# Editing a minibinder against a site-specific integrase

The target is a site-specific integrase from Bacilli.

Target sequence: MRVQEVILNNGGRRYLVLDDQGKPIQPVLQYMKYLDNTQKSPNTQRTYCYALRDYFVFLSLTETSYELANIKTIANFLSWLVNPTLIERVQHLIPPL

Starting minibinder: QNFTINGGRLHASPDVFPAILPAMATGLRDPDEARRKSRESFSPSERAELARYYAAVLIRAGMSRRDARRLARRVFQ

Folding the sequences together gives this model.
């Protein structure tokens, strides 16, 4: 997954996340449209987009549906951010549901 | 508003995660920047609820109750 910058004809910048097949991740695309419609700066949009890319990378690595995410999912994600190479250790640190 | 904290209690729905994840992720490395972001994005009552939620997340991630509560207050209050 990667963050894609799009430069518009007027010089405006937009951000989205693409999967490994080059398709937009729809929940991220919808949220990025919201940020733009509420006139957030390009720097804010970029920062949010990178955080959301990391979240969807984590969901993919742990085979977790974004629709089934809960507080334990977020706890596992934050542990993974501290140590992203140790998925097995992250699962050990966070109790099972 | 796509980022409602329903009934004063935070729900971990997909619509809420995009709004809160940047502050929580930033709080791990730069609590003062996370505080600035949270104050620009959320009301005082929303931040009180987010502080409780963040502490619960940090405890589940393996942080001590004392440190989790301290960091959560620093980020959201």
């Amino acid at each position: 997954m990667r963050v894609q910058e799009v430069i518009l004809n007027n010089g405006g910048r937009r951000y989205l996340v693409l999967d490994d097949q080059g398709k937009p991740i729809q929940p991220v695309l919808q949220y990025m449209k919201y940020l733009d419609n509420t006139q957030k700066s390009p720097n804010t949009q970029r920062t949010y987009c990178y955080a959301l890319r990391d979240y969807f990378v984590f969901l993919s690595l742990t085979e977790t549906s974004y629709e089934l995410a809960n507080i334990k999912t977020i706890a596992n994600f934050l542990s993974w951010l501290v140590n992203p190479t140790l998925i097995e250790r992250v699962q050990h640190l966070i109790p099972p549901l | 508003q796509n980022f409602t904290i329903n009934g004063g209690r935070l729900h971990a729905s997909p619509d809420v995660f995009p709004a809160i994840l940047p502050a929580m992720a930033t709080g791990l490395r730069d609590p003062d920047e996370a505080r600035r972001k949270s104050r620009e994005s959320f009301s005082p009552s929303e931040r009180a609820e987010l502080a409780r939620y963040y502490a619960a997340v940090l405890i589940r991630a393996g942080m001590s109750r004392r440190d989790a509560r301290r960091l959560a207050r620093r980020v959201f209050q």

All structures and binding outcomes here are predictions from modelling, not measurements.

## Proline 18 to phenylalanine and glutamate 33 to phenylalanine

What do these two binder edits mean for binding? Predicted binding is greatly enhanced, and this variant becomes the running best. In helix 1, Pro18 touches the target's Tyr31 and Leu52. Phe18 also reaches Pro27, Phe56 and Tyr66, and its backbone hydrogen-bonds to Tyr31. In helix 2, Glu33 has no steady partner, whereas Phe33 meets the target's Thr44, Thr47 and Tyr48. Both rings plausibly bury more surface, though their contributions aren't separated here.

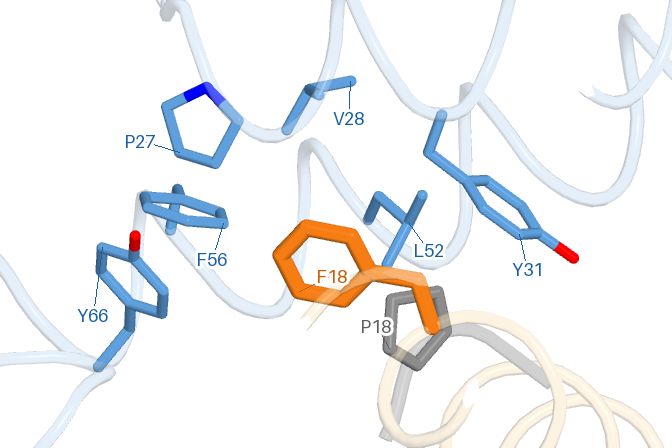
Proline 18 to phenylalanine near target Tyr31, Leu52 and Phe56, with the old side chain gray, the new one orange and target residues blue. The close-ups each come from a single predicted structure, whose polar contacts are dashed; the text follows the consensus of the predictions, so the two can differ.

## Phenylalanine 18 to valine

Does valine here sacrifice binding strength? Yes, predicted strength falls. Val18 keeps the target's Pro27, Tyr31 and Leu52 but loses Phe56, Tyr66 and the backbone hydrogen bond. It seems too short to span this aromatic pocket.

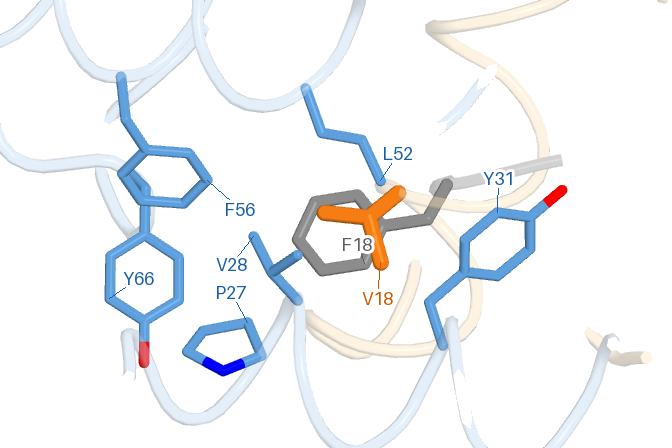
Phenylalanine 18 to valine, with target Pro27, Phe56 and Tyr66.

## Phenylalanine 18 to methionine

Does methionine improve recognition of the target? No, predicted recognition worsens, so Phe18 stays. Met18 reaches the same target residues as the ring, though without the backbone bond to Tyr31. Reach is apparently not enough: a flat, rigid ring may fit these aromatic neighbors better than a flexible chain.

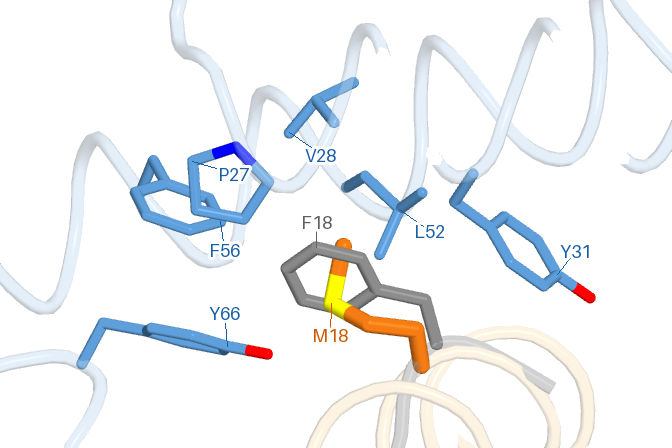
Phenylalanine 18 to methionine, with target Tyr31, Phe56 and Tyr66.

## Leucine 21 to lysine and methionine 24 to leucine

Does this pair tighten or loosen the modelled complex? It loosens it greatly. In helix 1, Leu21 sits against the target's Tyr55, Ile74 and Phe77, while Met24 only grazes Ile74 and Leu78. The variant cannot be placed reliably, so its contacts are unknown. Burying lysine's charge in a hydrophobic patch is a likely cost.

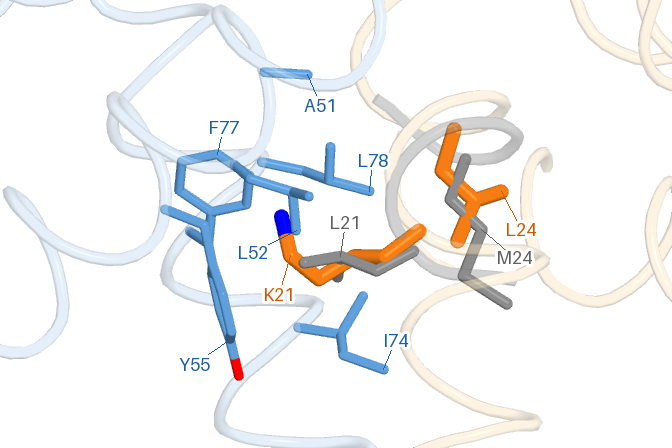
Leucine 21 to lysine and methionine 24 to leucine, with target Tyr55, Ile74 and Phe77.

## Valine 57 to isoleucine and arginine 60 to tryptophan

How do these helix 3 edits affect binding? Predicted binding is sharply reduced. Val57 touches the target's Ile71, Ile74, Ala75 and Leu78, but Ile57 keeps only Ala75 and Leu78. Arg60 lies along the target's Ile71, Lys72 and Ala75, whereas Trp60 meets Ser79 instead. The combined bulk may keep the helix from seating properly.

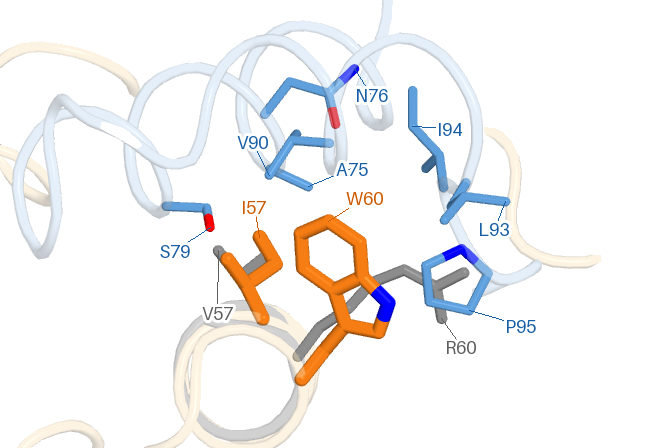
Valine 57 to isoleucine and arginine 60 to tryptophan near target Ala75 and Ser79, with the old binder laid onto the new pose.

## Leucine 21 to glutamine

Does glutamine here cost binding strength? Yes, the predicted loss is large. No dependable bound arrangement emerges once Leu21 is taken from the target's Tyr55, Ile74 and Phe77. Glutamine is uncharged and similar in size, which suggests that polarity itself is unwelcome in this patch.

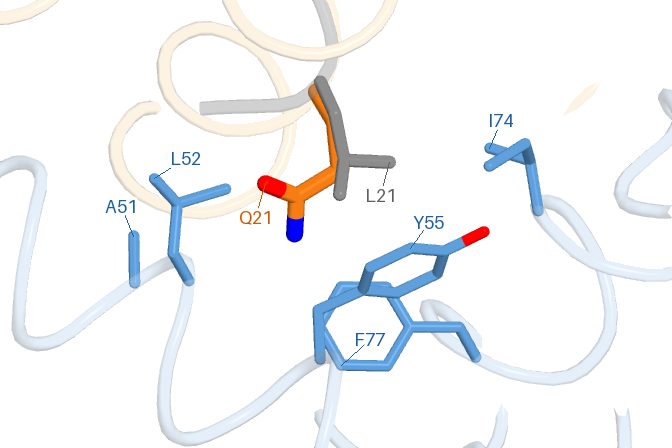
Leucine 21 to glutamine, with target Tyr55, Ile74 and Phe77.

## Proline 22 to alanine

Does alanine confer better recognition? Yes, predicted recognition improves, and Ala22 joins the running best. Pro22 touches the target's Tyr48 and Leu52, and Ala22 only Tyr48. Elsewhere, the binder's Asp15 gains the target's Tyr31 and Tyr34, while binder Phe18 loses its backbone bond. The contacts alone don't explain the gain, but removing a proline may let helix 1 relax.

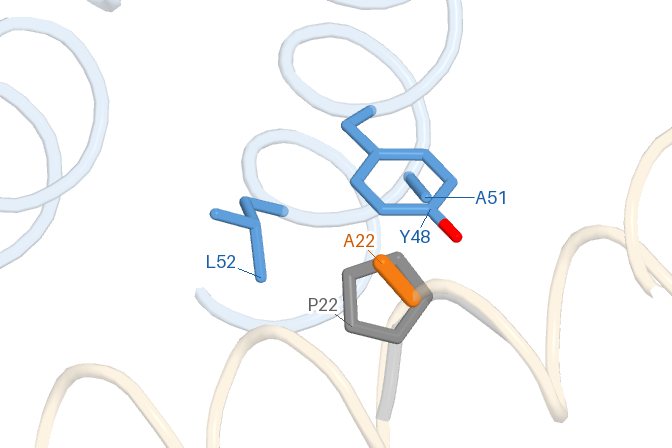
Proline 22 to alanine, with target Tyr48, Ala51 and Leu52.

## Phenylalanine 18 to tryptophan and phenylalanine 33 to glutamine

Is the modelled complex tighter or looser with these edits? It is much looser. Trp18 stays in the pocket but trades the target's Pro27 for Tyr55. Gln33 hydrogen-bonds to the target's Thr47 but lacks Phe33's contact with Thr44. An oversized ring at 18, lost nonpolar surface at 33, or both could be responsible.

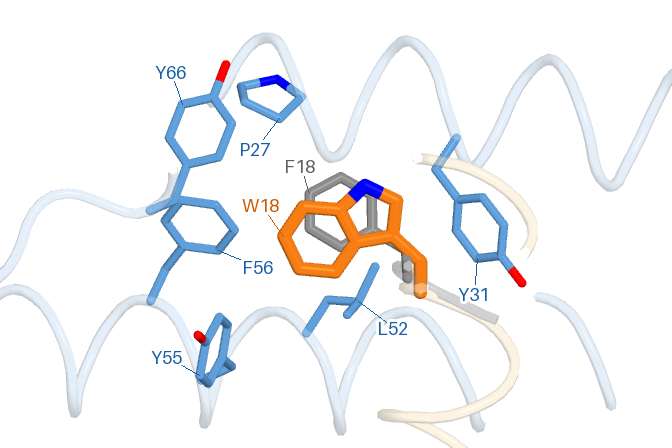
Phenylalanine 18 to tryptophan, with target Pro27, Tyr55 and Phe56.

## Alanine 19 to threonine and alanine 23 to aspartate

What is the consequence of these helix 1 edits? Predicted binding is enhanced, and both enter the running best. Ala19 merely brushes the target's Tyr31 and Tyr48, and Ala23 brushes Tyr48. Now Thr19 hydrogen-bonds to Tyr31 through both side chain and backbone, and Asp23 bonds to Tyr48. Tyrosine hydroxyls welcome polar partners, which probably explains the pair's benefit.

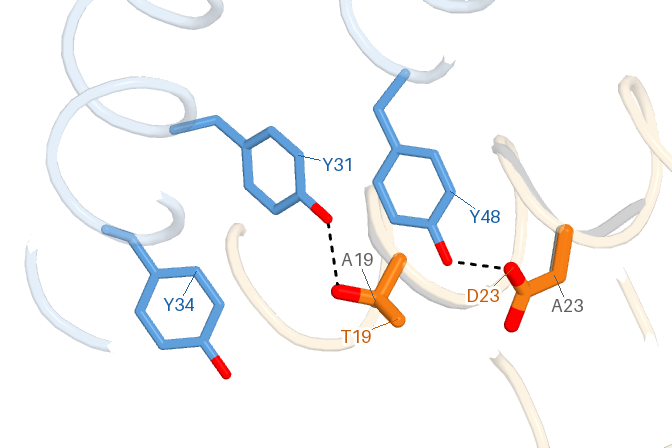
Alanine 19 to threonine and alanine 23 to aspartate, with target Tyr31, Tyr34 and Tyr48.

## Threonine 19 to alanine and valine 57 to alanine

Do two alanines sacrifice strength? No, predicted strength is roughly preserved, and the running best stands. Ala19 gives up the bonds to the target's Tyr31, and Ala57 retains only Ala75. The binder's Ile5 and Leu10 pick up the target's Ile71, perhaps compensating. Thr19's hydrogen bonds look dispensable, at least in this combination.

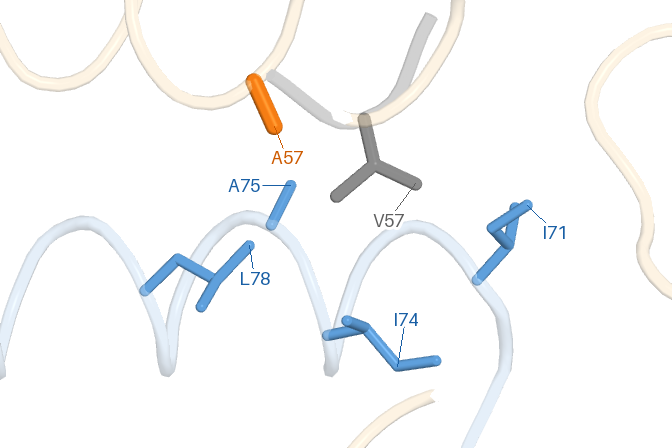
Valine 57 to alanine, with target Ile71, Ile74, Ala75 and Leu78.

## Threonine 26 to histidine and tyrosine 53 to phenylalanine

Does this pair improve recognition? No, predicted recognition is essentially unaffected, and neither edit is kept. Thr26 hardly reaches the target, while His26 touches its Thr47 and Tyr48 and bonds to Thr47's backbone. Losses elsewhere, including binder Ala25's contact with target Phe77, may offset that. Phe53 meets the target's Ile71 and Ile74 just as Tyr53 does, suggesting the hydroxyl matters little.

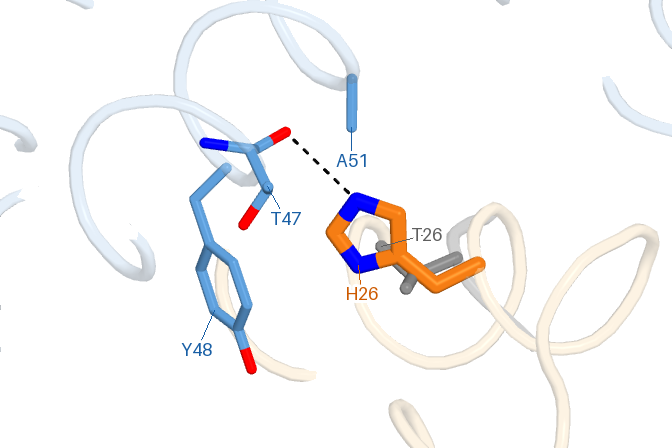
Threonine 26 to histidine, with target Thr47, Tyr48 and Ala51.

## Phenylalanine 33 to proline

In the model, does proline tighten or loosen the complex? It loosens it severely. Phe33 rests on the target's Thr47, whereas Pro33 meets Tyr50 as the whole binder shifts. The binder's Lys37 also loses its hydrogen bond to target Thr44. Proline may distort helix 2 as well as removing the ring.

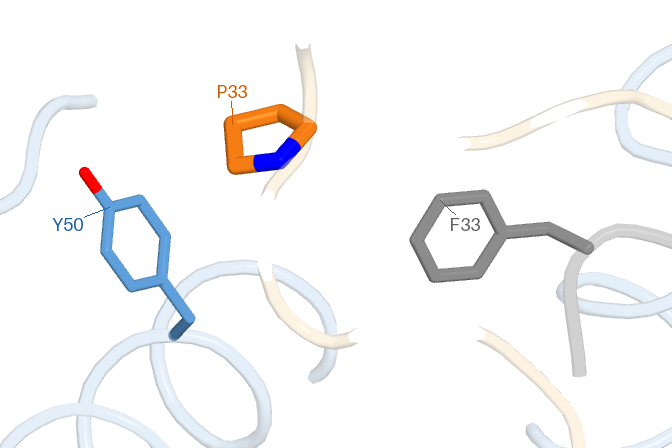
Phenylalanine 33 to proline near target Tyr50, with the old binder laid onto the new pose.

## Threonine 19 to glycine and methionine 24 to phenylalanine

What happens to binding with these edits? It is predicted to drop steeply. In the running best, Thr19 bonds to the target's Tyr31 and Met24 leans on Ile74; the variant's placement is too uncertain to read. Glycine could destabilize helix 1, and a rigid ring at 24 could crowd the interface.

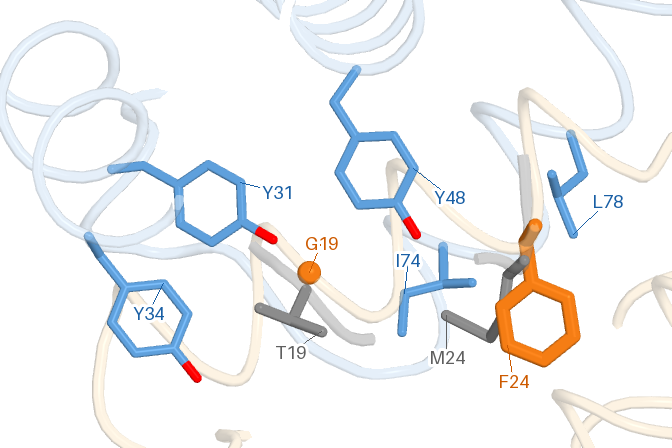
Threonine 19 to glycine and methionine 24 to phenylalanine, with target Tyr31, Ile74 and Leu78.

## Tyrosine 53 to leucine and tyrosine 54 to tryptophan

Does replacing these helix 3 tyrosines cost strength? Yes, predicted binding weakens. Leu53 keeps the target's Ile71 but loses Ile74, while Trp54 touches Leu78 as Tyr54 does. Binder Phe18 also loses target Tyr66, so the reshaped helix may disturb the wider fit.

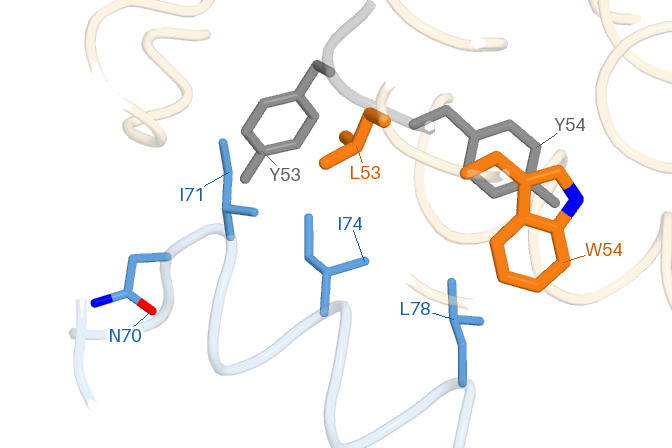
Tyrosine 53 to leucine and tyrosine 54 to tryptophan, with target Ile71, Ile74 and Leu78.

## Threonine 19 to valine and alanine 22 to phenylalanine

Do these edits confer better recognition? No, predicted recognition is far worse, with no trustworthy bound structure. Valine lacks the hydroxyl that Thr19 offers the target's Tyr31, and phenylalanine adds bulk where Ala22 meets the target's Tyr48. Since an earlier variant tolerates losing that hydroxyl, crowding at 22 is the likelier cause, though it isn't tested alone.

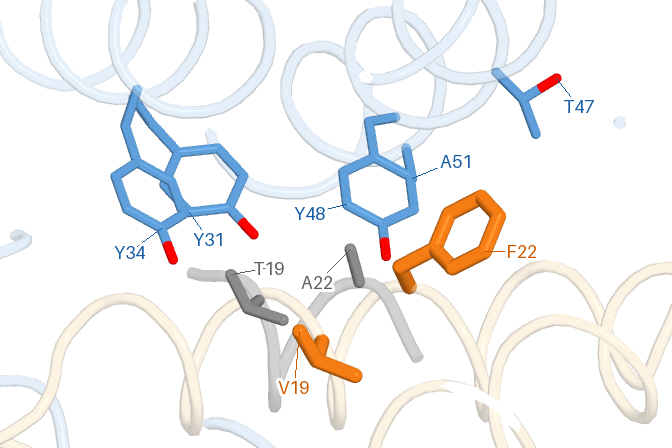
Threonine 19 to valine and alanine 22 to phenylalanine, with target Tyr31, Tyr48 and Ala51.

## Valine 57 to alanine

On its own, does this edit tighten or loosen the modelled complex? Neither: it is about the same, and Val57 stays. Ala57 keeps the target's Ala75 but loses Ile71, Ile74 and Leu78, while binder Tyr53 gains a hydrogen bond to Ile71's backbone. Valine's extra contacts appear replaceable.

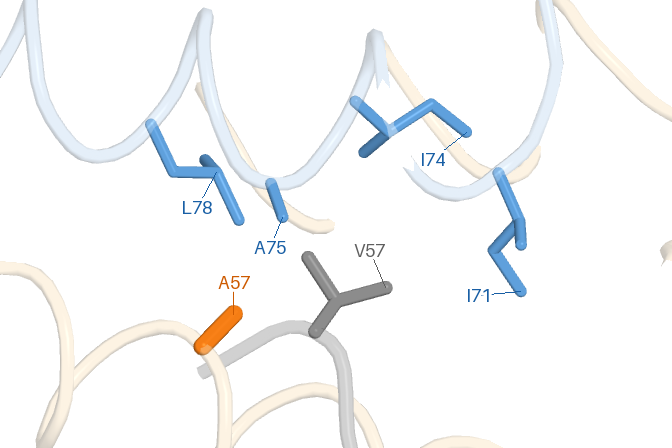
Valine 57 to alanine, beside target Ile71, Ile74, Ala75 and Leu78.

## The final design

The best design overall carries Phe18, Thr19, Ala22, Asp23 and Phe33, and is predicted to bind far better than the start.

Final sequence: QNFTINGGRLHASPDVFFTILADMATGLRDPDFARRKSRESFSPSERAELARYYAAVLIRAGMSRRDARRLARRVFQ

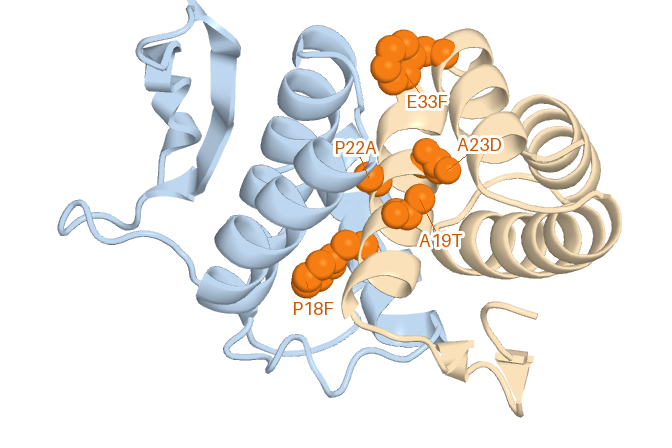
The final complex, with the target pale blue, the binder pale orange and side chains that differ from the start as orange spheres.

## What this target wants from a binder

The predictions favor a hydrophobic core on helix 1. Phe18 suits the pocket around the target's Tyr31, Leu52 and Phe56 better than valine or methionine, and Leu21 covers the target's Tyr55, Ile74 and Phe77. Nearby, they favor a small, helix-friendly residue at 22 and the polar pair Thr19 and Asp23 facing the target's Tyr31 and Tyr48, although Thr19 appears optional.

On helix 2, the best variants hold phenylalanine at 33 beside the target's Thr47. On helix 3, they have an aromatic ring at 53 against the target's Ile71 and Ile74, and valine or alanine at 57.

The predictions argue against polar residues at 21 and proline at 22 or 33. Variants with larger rings at 18, 22, 24, 54 or 60 also fare poorly, though each carries a second edit that may share the blame.